Scientist: The target is protein-glutamate methylesterase from Marinitoga: MITIKVIIGASAGGPAALKTLFSFEEKLKYPIILAMHNLDNQTSNFKDYLENISKQKVNIVKGFTELKSGIYIPEGGKDIIFSSKRVVSVIKNTGPVSPSINKLFDSLYPYIDKNTYIFLLGGLGNDGVKGLKKIENSKAKIYIQNDAQFPYMTERAIQSLTKYFERSIKELNRILIDLNRGDFI
The starting minibinder is: MNEEVEKVREKFLAALAAGNRAELHRAAAEYDAIFYQATGEGDTEKITELAELHQELVREYRKQ

Computed backbone of the complex, before any changes:
Amino acid sequence: MITIKVIIGASAGGPAALKTLFSFEEKLKYPIILAMHNLDNQTSNFKDYLENISKQKVNIVKGFTELKSGIYIPEGGKDIIFSSKRVVSVIKNTGPVSPSINKLFDSLYPYIDKNTYIFLLGGLGNDGVKGLKKIENSKAKIYIQNDAQFPYMTERAIQSLTKYFERSIKELNRILIDLNRGDFI
Amino acid sequence: MNEEVEKVREKFLAALAAGNRAELHRAAAEYDAIFYQATGEGDTEKITELAELHQELVREYRKQ
Repeated sequence: MITIKVIIGASAGGPAALKTLFSFEEKLKYPIILAMHNLDNQTSNFKDYLENISKQKVNIVKGFTELKSGIYIPEGGKDIIFSSKRVVSVIKNTGPVSPSINKLFDSLYPYIDKNTYIFLLGGLGNDGVKGLKKIENSKAKIYIQNDAQFPYMTERAIQSLTKYFERSIKELNRILIDLNRGDFI
Repeated sequence: MNEEVEKVREKFLAALAAGNRAELHRAAAEYDAIFYQATGEGDTEKITELAELHQELVREYRKQ
């Protein structure tokens, strides 16, 4: 039974960070839901990149999709959201960036439990910060990258939040591996 | 400098100077797309140029 879920927000510099973050030797036993700001027409190229660096199945979410193992990203021009504890879907993006990290985190709130892990990686601006502020006192464990290539999004999160962990991208990779082996507490 | 990398540099800096948030995010996404495409192609020269550009873009963004 899959009980762990990892939700990741990223912006500028995200692809380089993900190369380190998704360095795995084993097949994931849980879902990773990823909102990384991207151009609408680059989803297929991004999927191929993620499959190449991670060696995991990457699913492009186009409608209601049950979460199993692997990585989940929205189709271009859409925002990925939680529709239930184990189901994601997409909605049309209406904001300045797609996919919206804030909408993903906001939609997650009703479905958070002690096995919910949230990573905020680097980027520009503050997408994701408002969503994290809403959920910081939940059961989710919130990790903010401390060595981001573009550190502004993570700095704004740190300035806004009072309940989080700071980790390097290599430490975040270790967390993902330990979760997969049942070793993380 | 690679022509594609120079174009994204120009877009980013112009958007930053104009305060155009939507164009800034678009230029950043273009930067990232060049990176993951260059990685897939094994284009180490382009990857190196992007790393150098990164430092410039961070420096300019902080001035705002």

Colleague: Every structure and binding effect here is a computational prediction, not a measurement.

Scientist: What does A33S do in the binder's second helix?

Colleague: It is predicted to diminish binding sharply. Ala33 rests against the target's Gln42. Serine keeps that contact and adds Leu39, while the binder's Tyr36 loses its hydrogen bond to the target's Asn38. These shifts don't readily explain so large a drop.

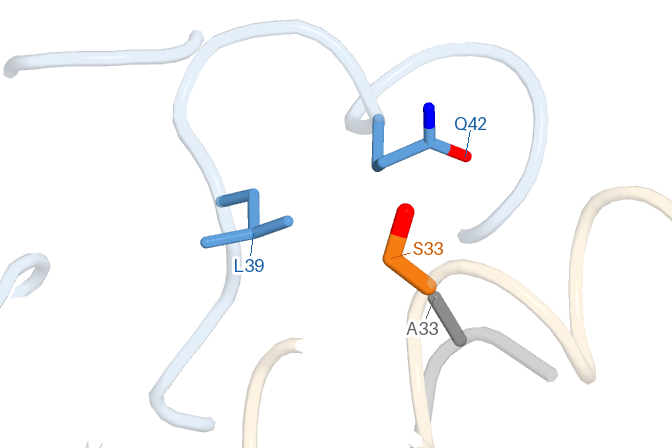
A33S beside the target's Leu39 and Gln42, with the old side chain gray, the new one orange and target residues blue. Only one of the repeated predictions is pictured each time, with dashes for its possible hydrogen bonds; the description keeps to bonds found in a majority of the models.

Scientist: And F12Q/Y31N?

Colleague: Predicted affinity is much lower. Phe12, in the first helix, lies against the target's Leu124, and Tyr31, in the second, grazes its Phe150. Neither polar replacement holds a steady contact. Losing hydrophobic cover probably hurts, though the swaps can't be judged separately.

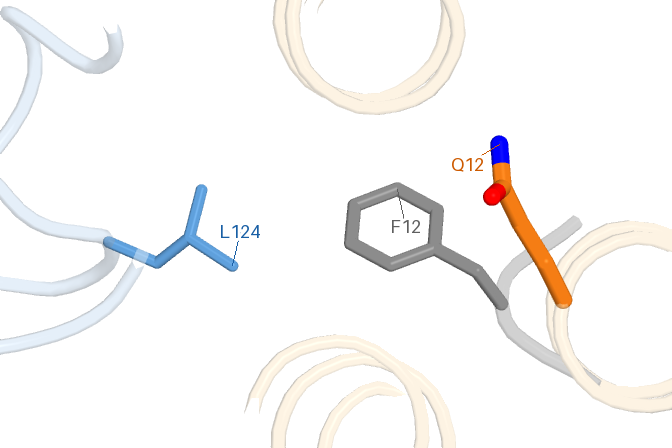
F12Q with the target's Leu124.

Scientist: What about A33F?

Colleague: This mutant is predicted to bind far worse. The ring keeps alanine's contact with the target's Gln42 and reaches Asn45, so extra contact is no guarantee. Taken with serine, this suggests the position prefers something both small and nonpolar.

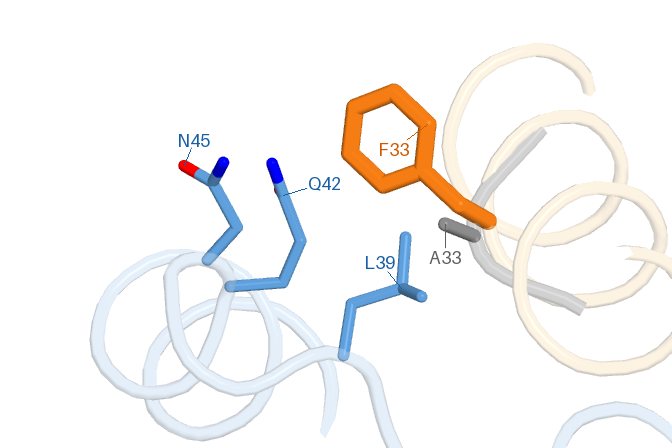
A33F near the target's Leu39, Gln42 and Asn45.

Scientist: A28F, in the same helix?

Colleague: That is predicted to boost binding, and becomes the current lead. Ala28 only brushes the target's Ala12 and Leu124. Phenylalanine presses against both, plus Gly13 and Phe150, probably filling a hydrophobic gap. The binder's His25 gains hydrogen bonds to the target's Ser11 and His37, although Phe12 leaves Leu124 and Tyr36 loses its bond to Asn38.

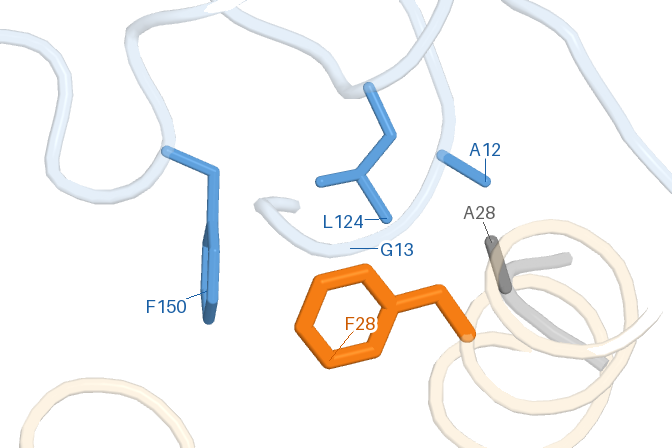
A28F among the target's Ala12, Gly13, Leu124 and Phe150.

Scientist: How does Y36E fare on that design?

Colleague: It is predicted to be strongly deleterious. The binder's Tyr36 nestles among the target's Pro15, Asn45, Phe46 and Tyr49. With glutamate, no reliable bound arrangement emerges. A charged group presumably suits this largely nonpolar pocket poorly.

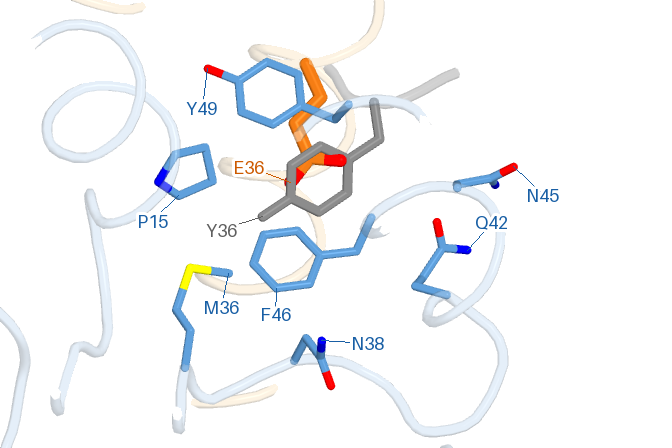
Y36E with target residues including Pro15, Phe46 and Tyr49.

Scientist: And Y36W?

Colleague: Predicted affinity is about the same, so tyrosine stays. Tryptophan retains its partners, adds the target's Met36 and Gln42, and hydrogen-bonds to Asn38. The pocket seems to accept a bigger ring without rewarding it.

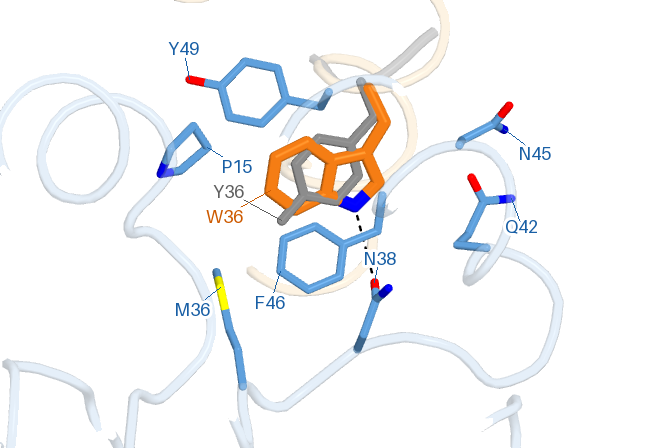
Y36W with target residues including Met36, Asn38 and Phe46.

Scientist: What happens with A29K/D32Q?

Colleague: The pair is predicted to bind better, and both swaps join the current lead. In the second helix, Ala29 touches the target's Leu39, whereas lysine also stretches along His37 and Asn38. Asp32 hydrogen-bonds to the target's Gly13 backbone; glutamine bonds instead to the His37 backbone and Asn38, staying against Pro15. The binder's Tyr36 also regains its Asn38 bond. Glutamine can donate as well as accept hydrogen bonds, which may suit this loop, but neither swap can take sole credit.

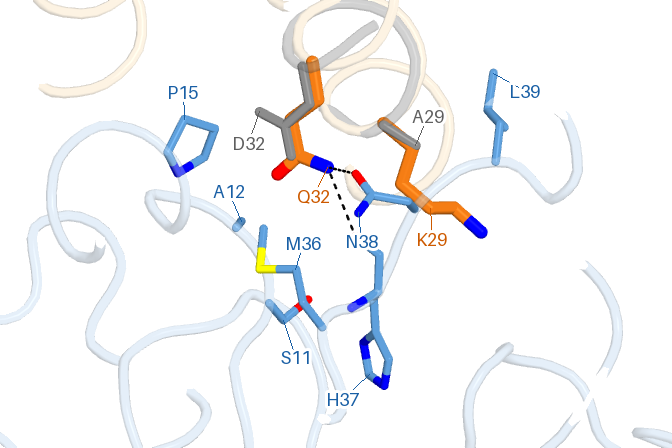
A29K/D32Q with target residues including His37, Asn38 and Leu39.

Scientist: Next, F12H/F28L?

Colleague: Together they are predicted to be neutral, and aren't kept. The binder's Phe12 now touches the target's Phe150, while histidine finds no lasting partner. Leu28 keeps the target's Ala12 and Phe150, trading Gly13 for Leu124. A loss and a gain could be cancelling.

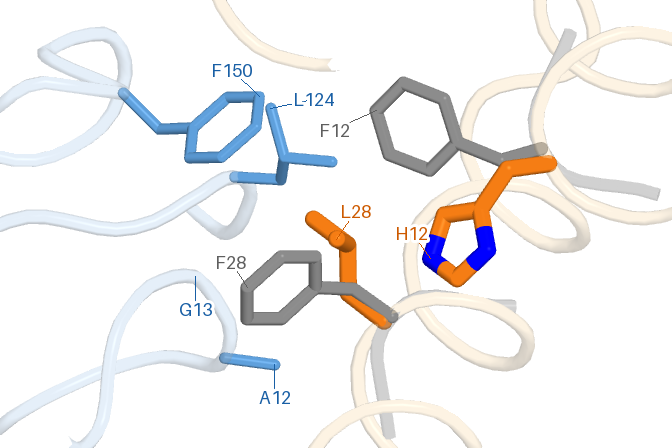
F12H/F28L with the target's Ala12, Gly13, Leu124 and Phe150.

Scientist: L24M?

Colleague: Predicted affinity is higher, making this the current lead. Leu24, in the second helix, sits against the target's Leu124. Methionine hardly reaches it, but the binder's His25 picks up that contact. The flexible side chain may let its neighbor settle, though the contacts leave the gain unclear.

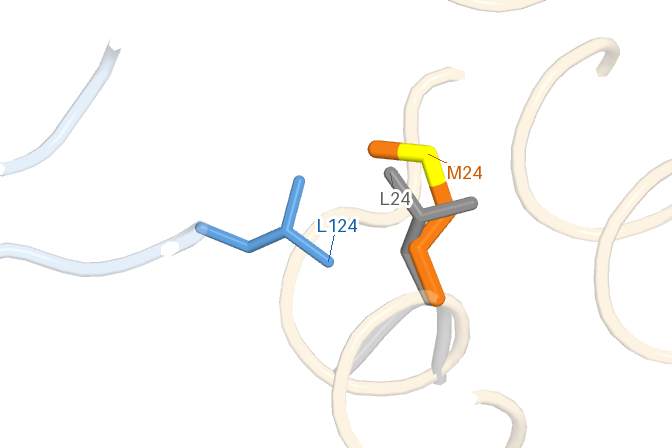
L24M beside the target's Leu124.

Scientist: What does F28L do alone, with Met24 in place?

Colleague: It is predicted to be beneficial and is carried forward. Leucine again trades the target's Gly13 for Leu124, keeping Ala12 and Phe150. The binder's Phe12 returns to Leu124, while its Arg21 and His25 hydrogen-bond to the target's Tyr152 and His37, respectively. Leucine may fill the gap with less crowding than a ring. F12H might have masked this earlier, but that mutant also lacked Met24.

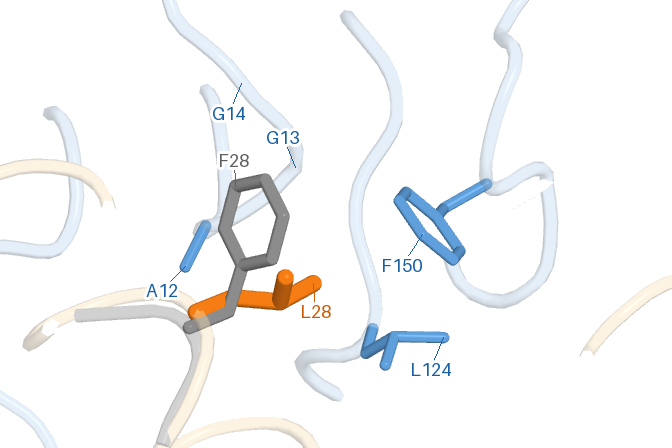
F28L with target residues including Ala12, Leu124 and Phe150.

Scientist: How about Y31W?

Colleague: Predicted binding is essentially unchanged, so Tyr31 remains. Either ring leans on the target's Pro15. The binder's Leu28 and Gln32 add contacts nearby, but tryptophan itself finds no new partner.

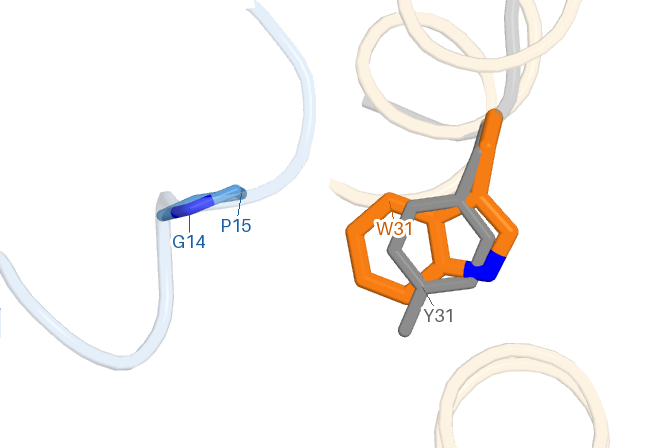
Y31W next to the target's Gly14 and Pro15.

Scientist: And H54F, in the third helix?

Colleague: That is predicted to diminish binding severely. His54 hydrogen-bonds to the target's Gly13 backbone and lies against Gln149 and Phe150. The mutant has no dependable placement on the target. Phenylalanine can't make that bond and is bulkier; either could matter.

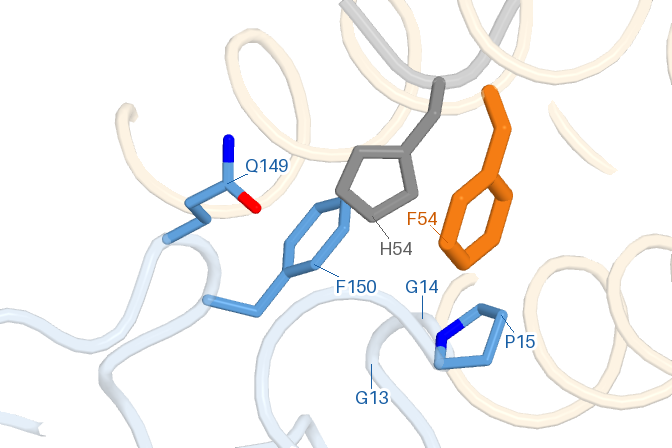
H54F laid onto the earlier design's pose, with target residues including Gly13, Gln149 and Phe150.

Scientist: What about K29Q?

Colleague: The swap is predicted to be neutral and isn't adopted. Glutamine gives up lysine's contact with the target's His37, keeps Asn38 and Leu39, and hydrogen-bonds to the Leu39 backbone. Positive charge seems dispensable here.

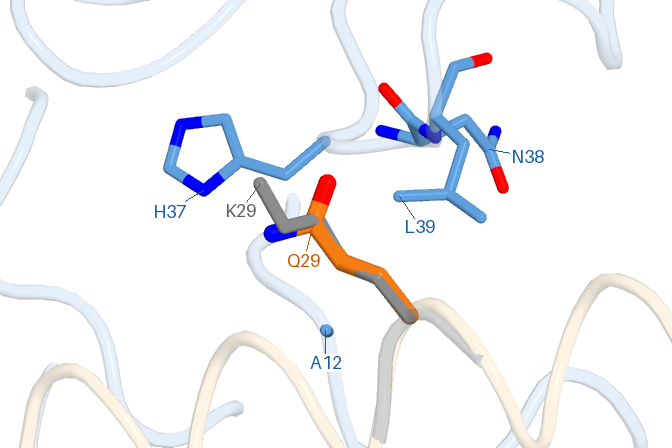
K29Q with the target's Ala12, His37, Asn38 and Leu39.

Scientist: And K29R?

Colleague: It is predicted to bind about as well as the current lead, which stands. Arginine follows the target's His37, Asn38 and Leu39 just as lysine does. Several long polar side chains apparently serve.

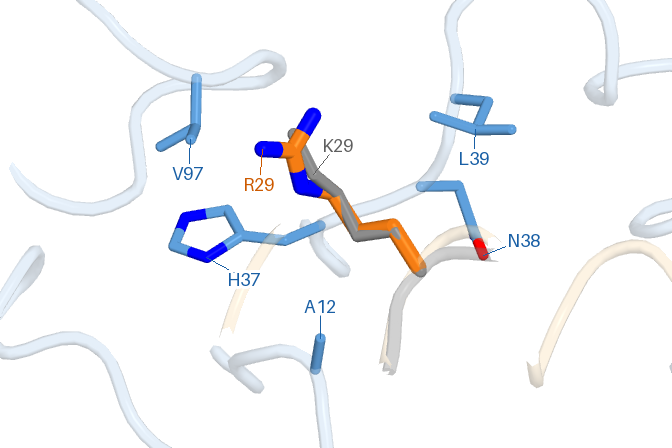
K29R with target residues including His37, Asn38 and Leu39.

Scientist: What does Y36F do?

Colleague: Predicted affinity barely moves, and tyrosine is retained. Phenylalanine loses the hydrogen bond and contact with the target's Asn38 but keeps Pro15, Asn45, Phe46 and Tyr49. With the tryptophan and glutamate results, that suggests the ring matters more than the hydroxyl.

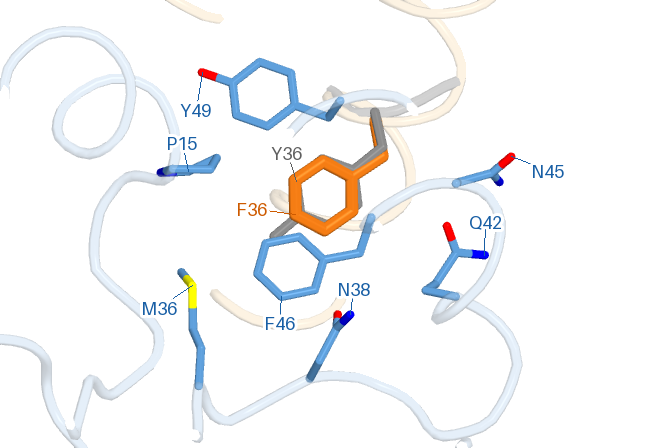
Y36F with target residues including Pro15, Asn38, Phe46 and Tyr49.

Scientist: Which design comes out best overall?

Colleague: The one carrying L24M/A28L/A29K/D32Q, predicted to bind far better than the start, with a confidently modelled interface: MNEEVEKVREKFLAALAAGNRAEMHRALKEYQAIFYQATGEGDTEKITELAELHQELVREYRKQ

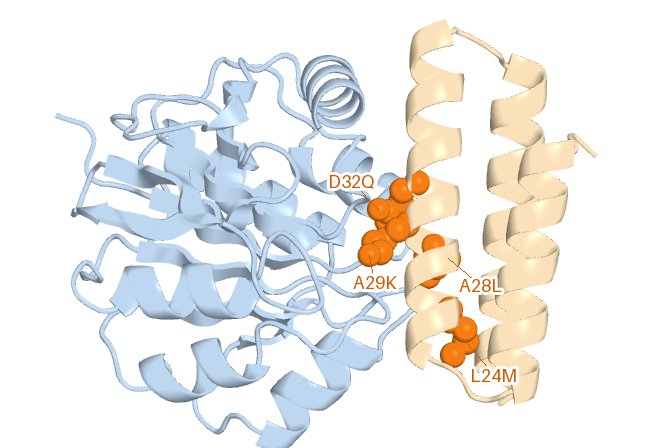
The whole final complex, with the target pale blue, the binder pale orange and side chains that differ from the start as orange spheres.

Scientist: So what does this target want from a binder?

Colleague: The predictions favor an aromatic ring at binder position 36, against the target's Pro15, Phe46 and Tyr49. They favor hydrophobic cover for its Leu124 and Phe150, from leucine at binder position 28 and probably Phe12, with methionine nearby at 24.

On the polar side, they favor the binder's His54 and Gln32 bonding to the target's Gly13 backbone, with Gln32 also reaching His37 and Asn38, beside a long polar side chain at 29. The binder's Arg21 and His25 add hydrogen bonds, though neither is tested by a swap.

They argue against glutamate at binder position 36, phenylalanine at 54, serine or phenylalanine in place of Ala33, and replacing the rings at 12 and 31 together with polar side chains.